The binder, a 114-residue nanobody (VHH), covered a largely helical surface of a putative quinol monooxygenase from Pseudomonadota. Nonpolar side chains on this surface were interspersed with aspartates and bordered by a proline-containing loop and a strand.

Target sequence: MSETALTALGVVRAKPGQERELGRRMAALLDPTRAEPGCIAYDLFQSTEDPAVWVLLERWRSAADLDAHVVTDHFAGFLARSDEVLDRPPDNFRLRRWPPDDLRVVS

Starting nanobody: QVQLQESGGGLVQAGGSLRLSCAASGSVSSSDQMGWYRQAPGKQREFVAISIGLFTWEAGSVKGRFTISRDNAKNTVYLQMNSLEPEDTAVYYCNVKKGSDEYWGQGTQVTVSA

Co-folded model of the target and the binder:
Amino acid sequence: MSETALTALGVVRAKPGQERELGRRMAALLDPTRAEPGCIAYDLFQSTEDPAVWVLLERWRSAADLDAHVVTDHFAGFLARSDEVLDRPPDNFRLRRWPPDDLRVVS
Amino acid sequence: QVQLQESGGGLVQAGGSLRLSCAASGSVSSSDQMGWYRQAPGKQREFVAISIGLFTWEAGSVKGRFTISRDNAKNTVYLQMNSLEPEDTAVYYCNVKKGSDEYWGQGTQVTVSA
Repeated sequence: MSETALTALGVVRAKPGQERELGRRMAALLDPTRAEPGCIAYDLFQSTEDPAVWVLLERWRSAADLDAHVVTDHFAGFLARSDEVLDRPPDNFRLRRWPPDDLRVVS
Repeated sequence: QVQLQESGGGLVQAGGSLRLSCAASGSVSSSDQMGWYRQAPGKQREFVAISIGLFTWEAGSVKGRFTISRDNAKNTVYLQMNSLEPEDTAVYYCNVKKGSDEYWGQGTQVTVSA
């Protein structure tokens, strides 16, 4: 089995007053990240209920490709100044599709 | 100018734990990238973990078993390695990136016996 596509979810929270600036900086990551060979999808969302909350929904060709993304210059550049805009450390999740392909019918 | 010194490597049985340390001398700030890579015999160097600002990330192959942490007051990064497997046997290297400048330690050997 080749590497299965990986879904990742990033949830970040802006400092009070930095909501739009965090969004602007995260939006600047979209094009360079989508250009990475392993990036299948990279989509940014803002919570409609709490403007401080931003979510990245990501799909990667493999777990190794996600690891490669984390060490790119564009991502490291965002992180280097992120204390200016982030209220707390990001929450990150590696996700698998549910149900698994081998669990097709249970009813 | 940054010089890096790793410590904490050694021989351990499978299932055991080790804690690696890497002290940086010179000017390193919390916004500089510090991390760990490893190289097993006959393989290319691979990413293990990174710490930069508020962000930490462990490679998928070690997530849940290895944890990176950092003490900015001491300019030191740590790698807590739990549930070690023979496949974790490698030379572990500390890495610091300051802008375009990149620094590497000499490495510390970790050997995990079956």

Residues are numbered sequentially along each chain, without an antibody numbering scheme. All structures and binding outcomes described here were computed, and none was measured. Each mutant was compared with the parent, meaning the best design up to that point.

In the starting model, CDR2 supplied much of the interface. Binder I52, L54 and F55 lay against the target's helical surface and loop, while W57 packed on target L66, V70, N92 and R94 and hydrogen-bonded to D67. Binder K97, in CDR3, formed a salt bridge with target D73.

The CDR2 replacement I52L was predicted to weaken binding. Leucine covered the same target residues as isoleucine, A76, L79 and A80, and binder I50 gained packing against target V70 and V71. These contacts did not explain the loss, although the isomers branch at different carbons and may fit the patch differently.

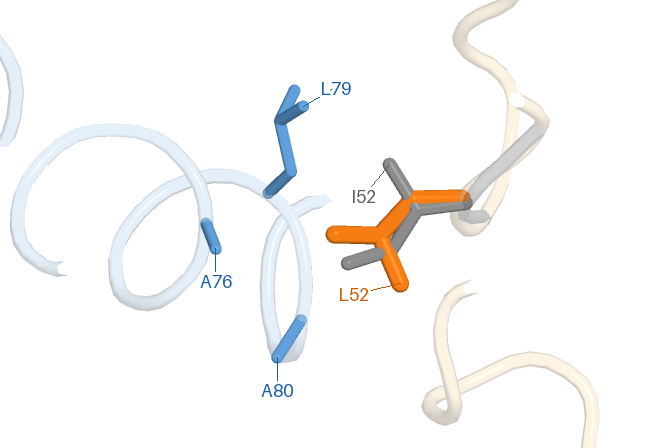
I52L beside target A76, L79 and A80, with the old side chain in gray, the new one in orange and target residues in blue. Here and below, any dashes link polar atoms that lie close in one sampled model; some don't hold up in repeat predictions, and the text doesn't count them.

Combining Q33W in CDR1 with I52M gave a predicted loss. Q33 had only grazed target A76, whereas W33 packed on P90 and N92 and hydrogen-bonded to N92. M52 left the A76, L79 and A80 patch for target V70. The nanobody had adopted a different pose, so the new contacts belonged to a rearranged interface, and neither replacement could be blamed individually.

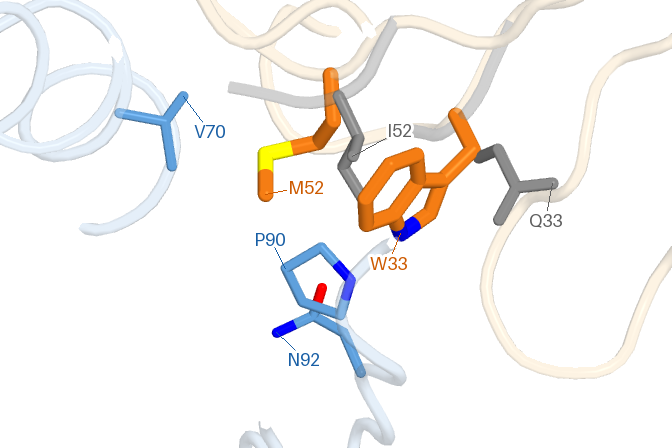
Q33W and I52M with target V70, P90 and N92, the old binder laid onto the new pose.

The CDR2 double mutant I52K/L54T ranked far lower than the parent. It could not be placed on the target with confidence, leaving no new contacts to interpret. In the parent, I52 lay on target A76, L79 and A80, and L54 on R88 and P89. Putting a charge on the first patch while offering the second a smaller, polar side chain probably undermined the hydrophobic packing.

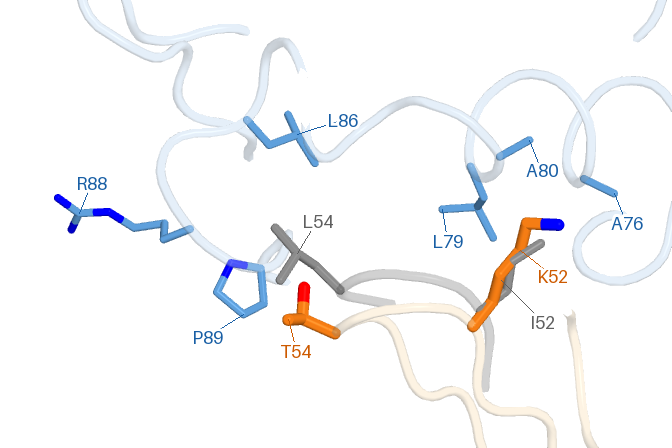
I52K and L54T with target A76, L79, A80, L86, R88 and P89.

Pairing I52M with W57Y left predicted binding about unchanged, and the parent was retained. Here methionine kept isoleucine's contacts with target A76, L79 and A80. Tyrosine preserved tryptophan's packing on target L66 and V70 and its hydrogen bond to D67, but exchanged packing on N92 and R94 for packing on D67 and a hydrogen bond to R94. Binder E58 lost its backbone hydrogen bond to R94, and binder K63 no longer lay against that like-charged residue. Favorable and unfavorable changes may have cancelled.

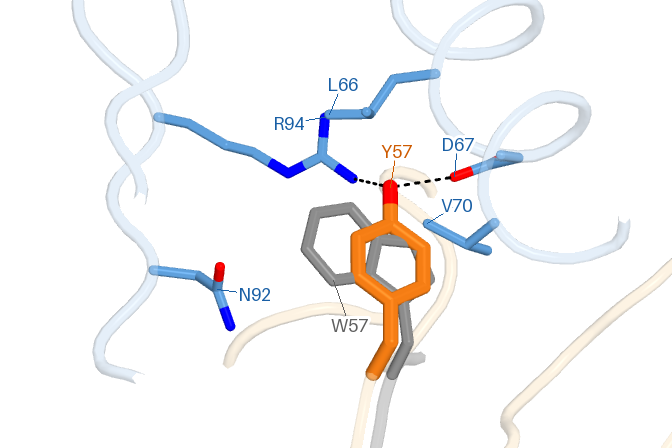
W57Y with target L66, D67, V70, N92 and R94.

L54F together with A59L, both in CDR2, ranked lower. Phenylalanine added target L86 to the R88 and P89 contacts of L54. L59 packed on target D67, where alanine had made only marginal contact with D67 and R94. Elsewhere, binder I50 gained target V70 and binder K63 stopped packing on R94. The larger side chains reached more of the target without benefit, and their separate effects were unresolved.

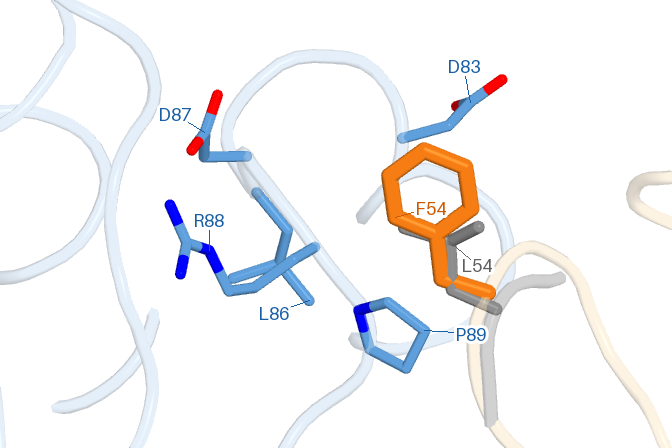
L54F with target D83, L86, D87, R88 and P89.

Q33R produced a predicted gain and became the new parent. In place of glutamine's glancing contact with target A76, arginine hydrogen-bonded to the backbone of V71, and binder I50 gained packing on V70. A long, flexible side chain can reach a backbone carbonyl with little bulk along the way, and its positive charge may also have suited a surface carrying D67 and D73.

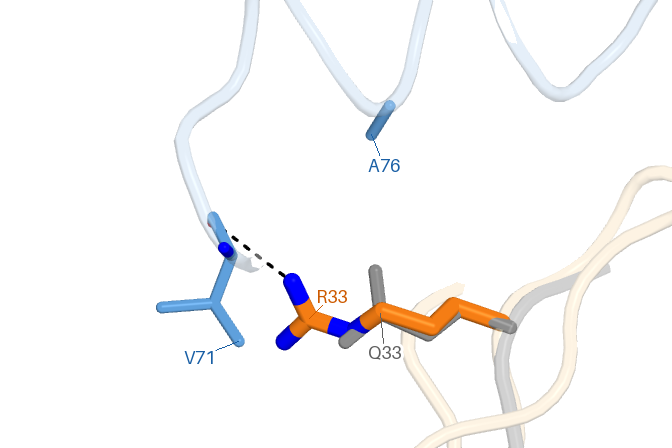
Q33R with target V71 and A76.

On this arginine-bearing parent, A59L alone caused a large predicted loss. Leucine again packed against target D67, replacing alanine's slight contacts with D67 and R94. Target D67 was a hydrogen-bond partner of binder W57 and the G60 backbone, so leucine's shape may have fitted poorly there, but the contacts showed no clear cause.

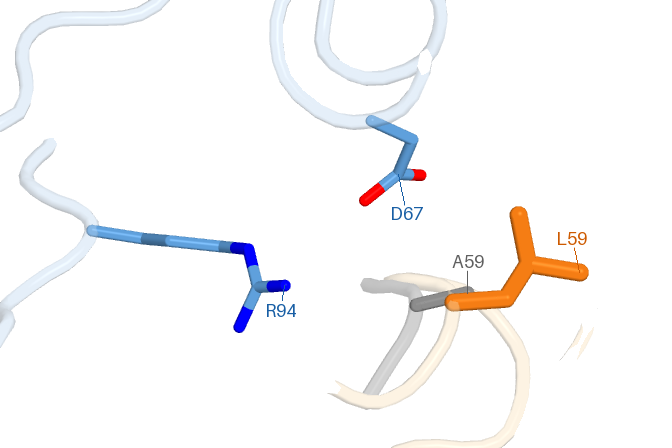
A59L with target D67 and R94.

R33F was predicted to weaken binding sharply. Phenylalanine packed on target V71, but the hydrogen bond from arginine to that residue's backbone was gone. A rigid, uncharged ring was apparently a poor substitute for the flexible, charged side chain.

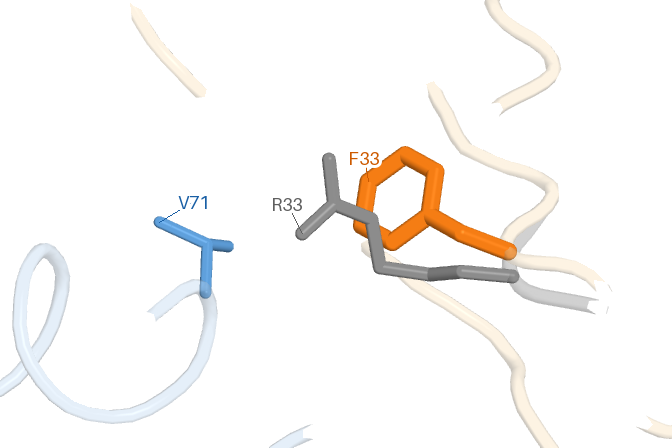
R33F with target V71.

The F55H mutant, in CDR2, ranked far lower. Phenylalanine had packed on target V70, F75 and L79, an entirely nonpolar group. Histidine kept L79, gained P90 and hydrogen-bonded to S82, but lost V70 and F75. The new polar interaction probably could not make up for leaving part of this hydrophobic cluster uncovered.

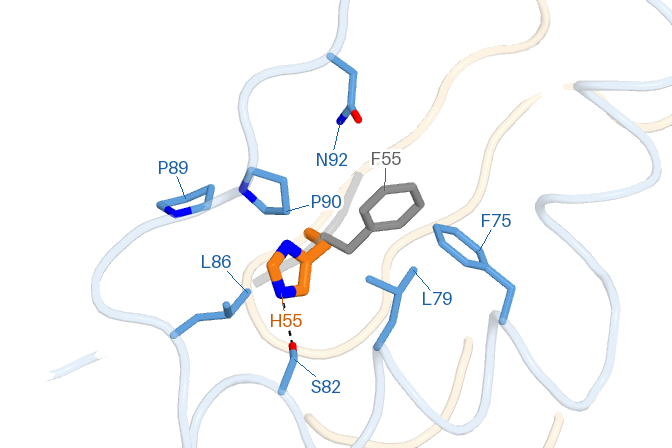
F55H with target F75, L79, S82, L86, P89, P90 and N92.

F55W also gave a large predicted loss. Tryptophan retained target F75 and L79 and reached P90 and N92, but gave up phenylalanine's contact with V70. Both the smaller and the larger ring had thus lost V70 and gained P90, suggesting that the site favored the particular size and nonpolar character of phenylalanine.

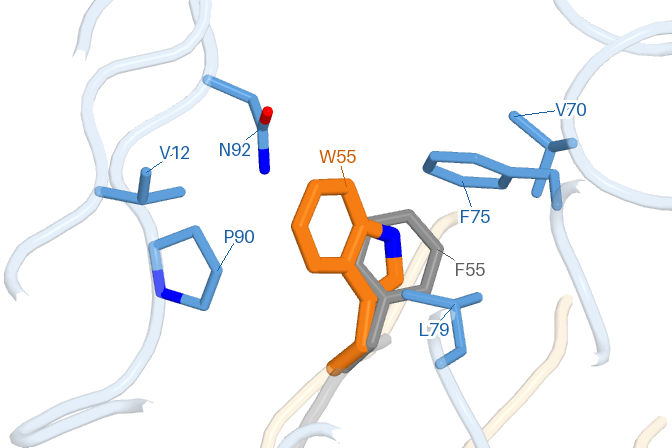
F55W with target V12, V70, F75, L79, P90 and N92.

G53A and A59I, introduced together in CDR2, were predicted to strengthen binding, and both were carried forward. Glycine had no persistent target contact, whereas A53 lightly brushed target L79, S82 and D83. I59 packed on target D67, which A59 had only skirted along with R94. Alanine may have stiffened the loop, and β-branched isoleucine may have fitted where leucine had not. Neither was tested alone, however, and leucine had also packed on D67, so that contact could not by itself explain the gain.

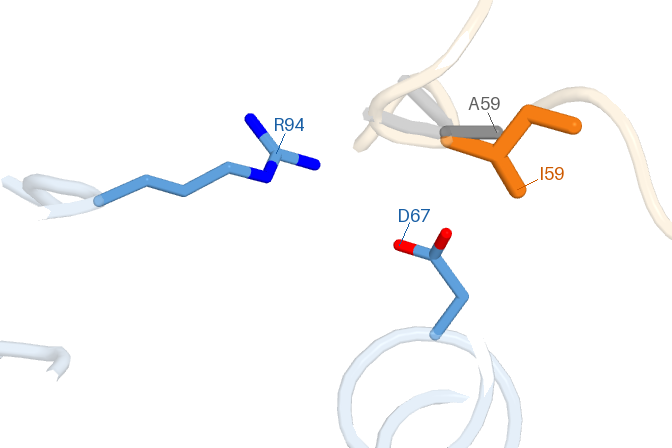
A59I with target D67 and R94.

T56N, also in CDR2, ranked higher and joined the parent. Neither threonine nor asparagine made a lasting contact with the target, so the contacts offered no explanation. An indirect effect was plausible, because asparagine accommodates different backbone conformations and this residue lay between binder F55 and W57.

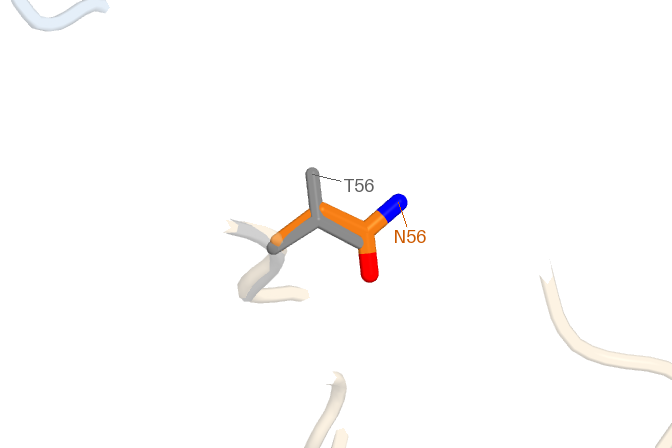
T56N, with no target residue close enough to be drawn.

A large predicted loss followed R33Y. In the current parent, R33 was only in light contact with target V71 and A76. Tyrosine packed on both and hydrogen-bonded to the backbone of V70, yet fared far worse. A backbone hydrogen bond was therefore not sufficient at this position, and arginine's charge or flexibility seemed the likelier source of its advantage.

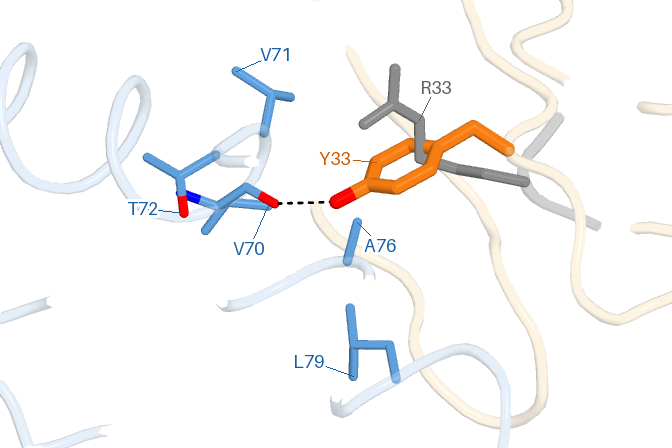
R33Y with target V70, V71, T72, A76 and L79.

I59F was predicted to weaken binding. Phenylalanine kept isoleucine's packing on target D67 and added V71, but neighboring contacts suffered. Binder F47 lost target D67, I50 lost V70 and W57 lost R94, while binder K63 came up against the like-charged R94. The ring appeared to win its extra contact by disturbing the surrounding interface.

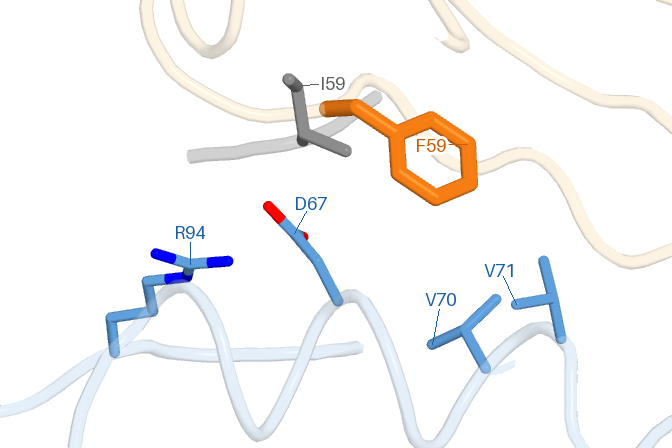
I59F with target D67, V70, V71 and R94.

The double mutant R33I/I59A ranked far lower. I33 packed on target A76, in place of arginine's light contacts with V71 and A76. Restoring alanine at position 59 reduced the packing on target D67 to marginal contact with D67 and R94. Binder L54 gained target D83, and binder K63 again approached R94. The loss of arginine's charge and of the packing at position 59 could each have contributed.

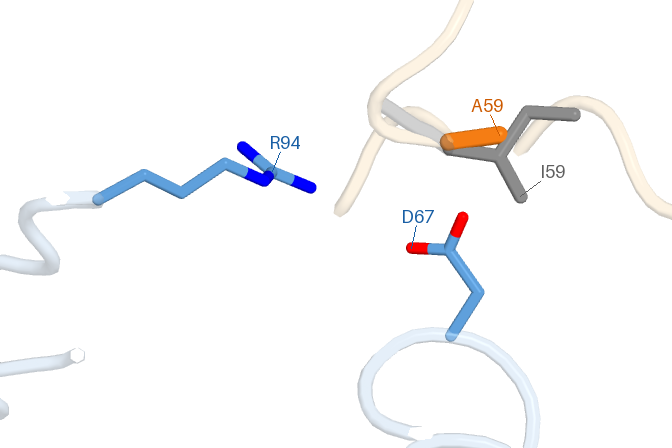
I59A with target D67 and R94.

S30L in CDR1 combined with K97P in CDR3 led to a large predicted loss. Leucine packed on target D83, which serine had scarcely reached, while proline had no stable target contact and the K97 salt bridge to D73 disappeared. Binder I52 gained target A76, and I50 lost V70. Removal of the ion pair was a likely cause, but proline may also have distorted CDR3, and the effect of L30 was not isolated.

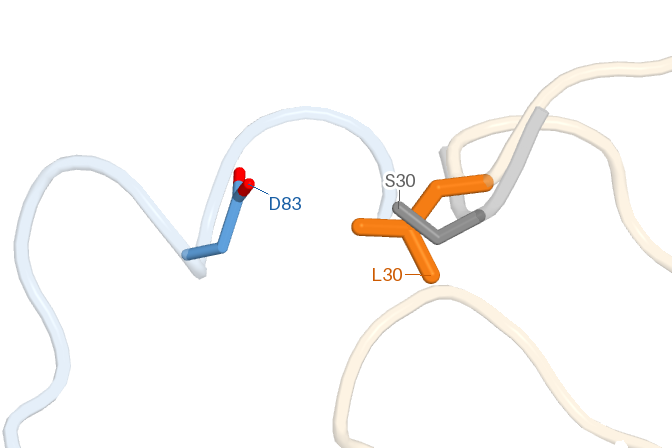
S30L with target D83.

The best design overall carried Q33R, G53A, T56N and A59I. It ranked far higher than the starting nanobody, and its interface was modelled with confidence.

Final nanobody: QVQLQESGGGLVQAGGSLRLSCAASGSVSSSDRMGWYRQAPGKQREFVAISIALFNWEIGSVKGRFTISRDNAKNTVYLQMNSLEPEDTAVYYCNVKKGSDEYWGQGTQVTVSA

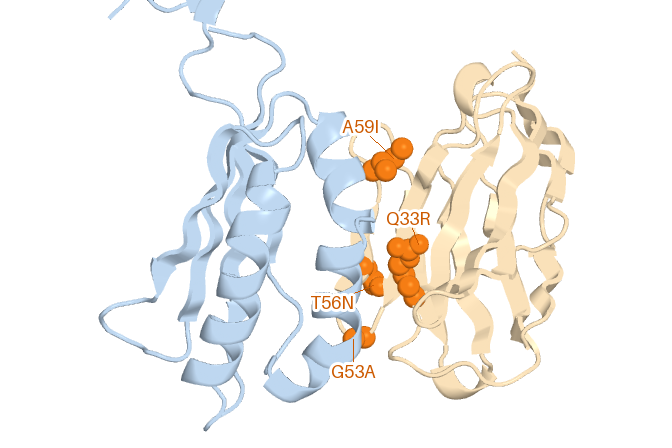
The whole final complex, with the target in pale blue, the binder in pale orange and side chains that differ from the start as orange spheres.

Overall, the predictions favored a closely fitted hydrophobic center built mainly from CDR2. Binder position 55 called for phenylalanine against target V70, F75 and L79. It was flanked by I52 on target L79 and A80, L54 on L86, R88 and P89, and F47 and I50 on V70 and V71. An aromatic residue at position 57 covered target L66 and V70 and hydrogen-bonded to D67, with tyrosine tolerated alongside I52M. The backbones of binder G60 and E58 hydrogen-bonded to target D67 and R94, respectively.

Around this center, the predictions favored arginine at binder position 33, asparagine at 56, isoleucine at 59 together with alanine at 53, and retention of K97 opposite target D73. They disfavored aromatic rings at 33, histidine or tryptophan at 55, leucine at 52, leucine or phenylalanine at 59, and the polar pair of K52 and T54. Added contacts often accompanied a predicted loss, so side-chain shape and preservation of the existing interface appeared to matter more than reaching further across the target.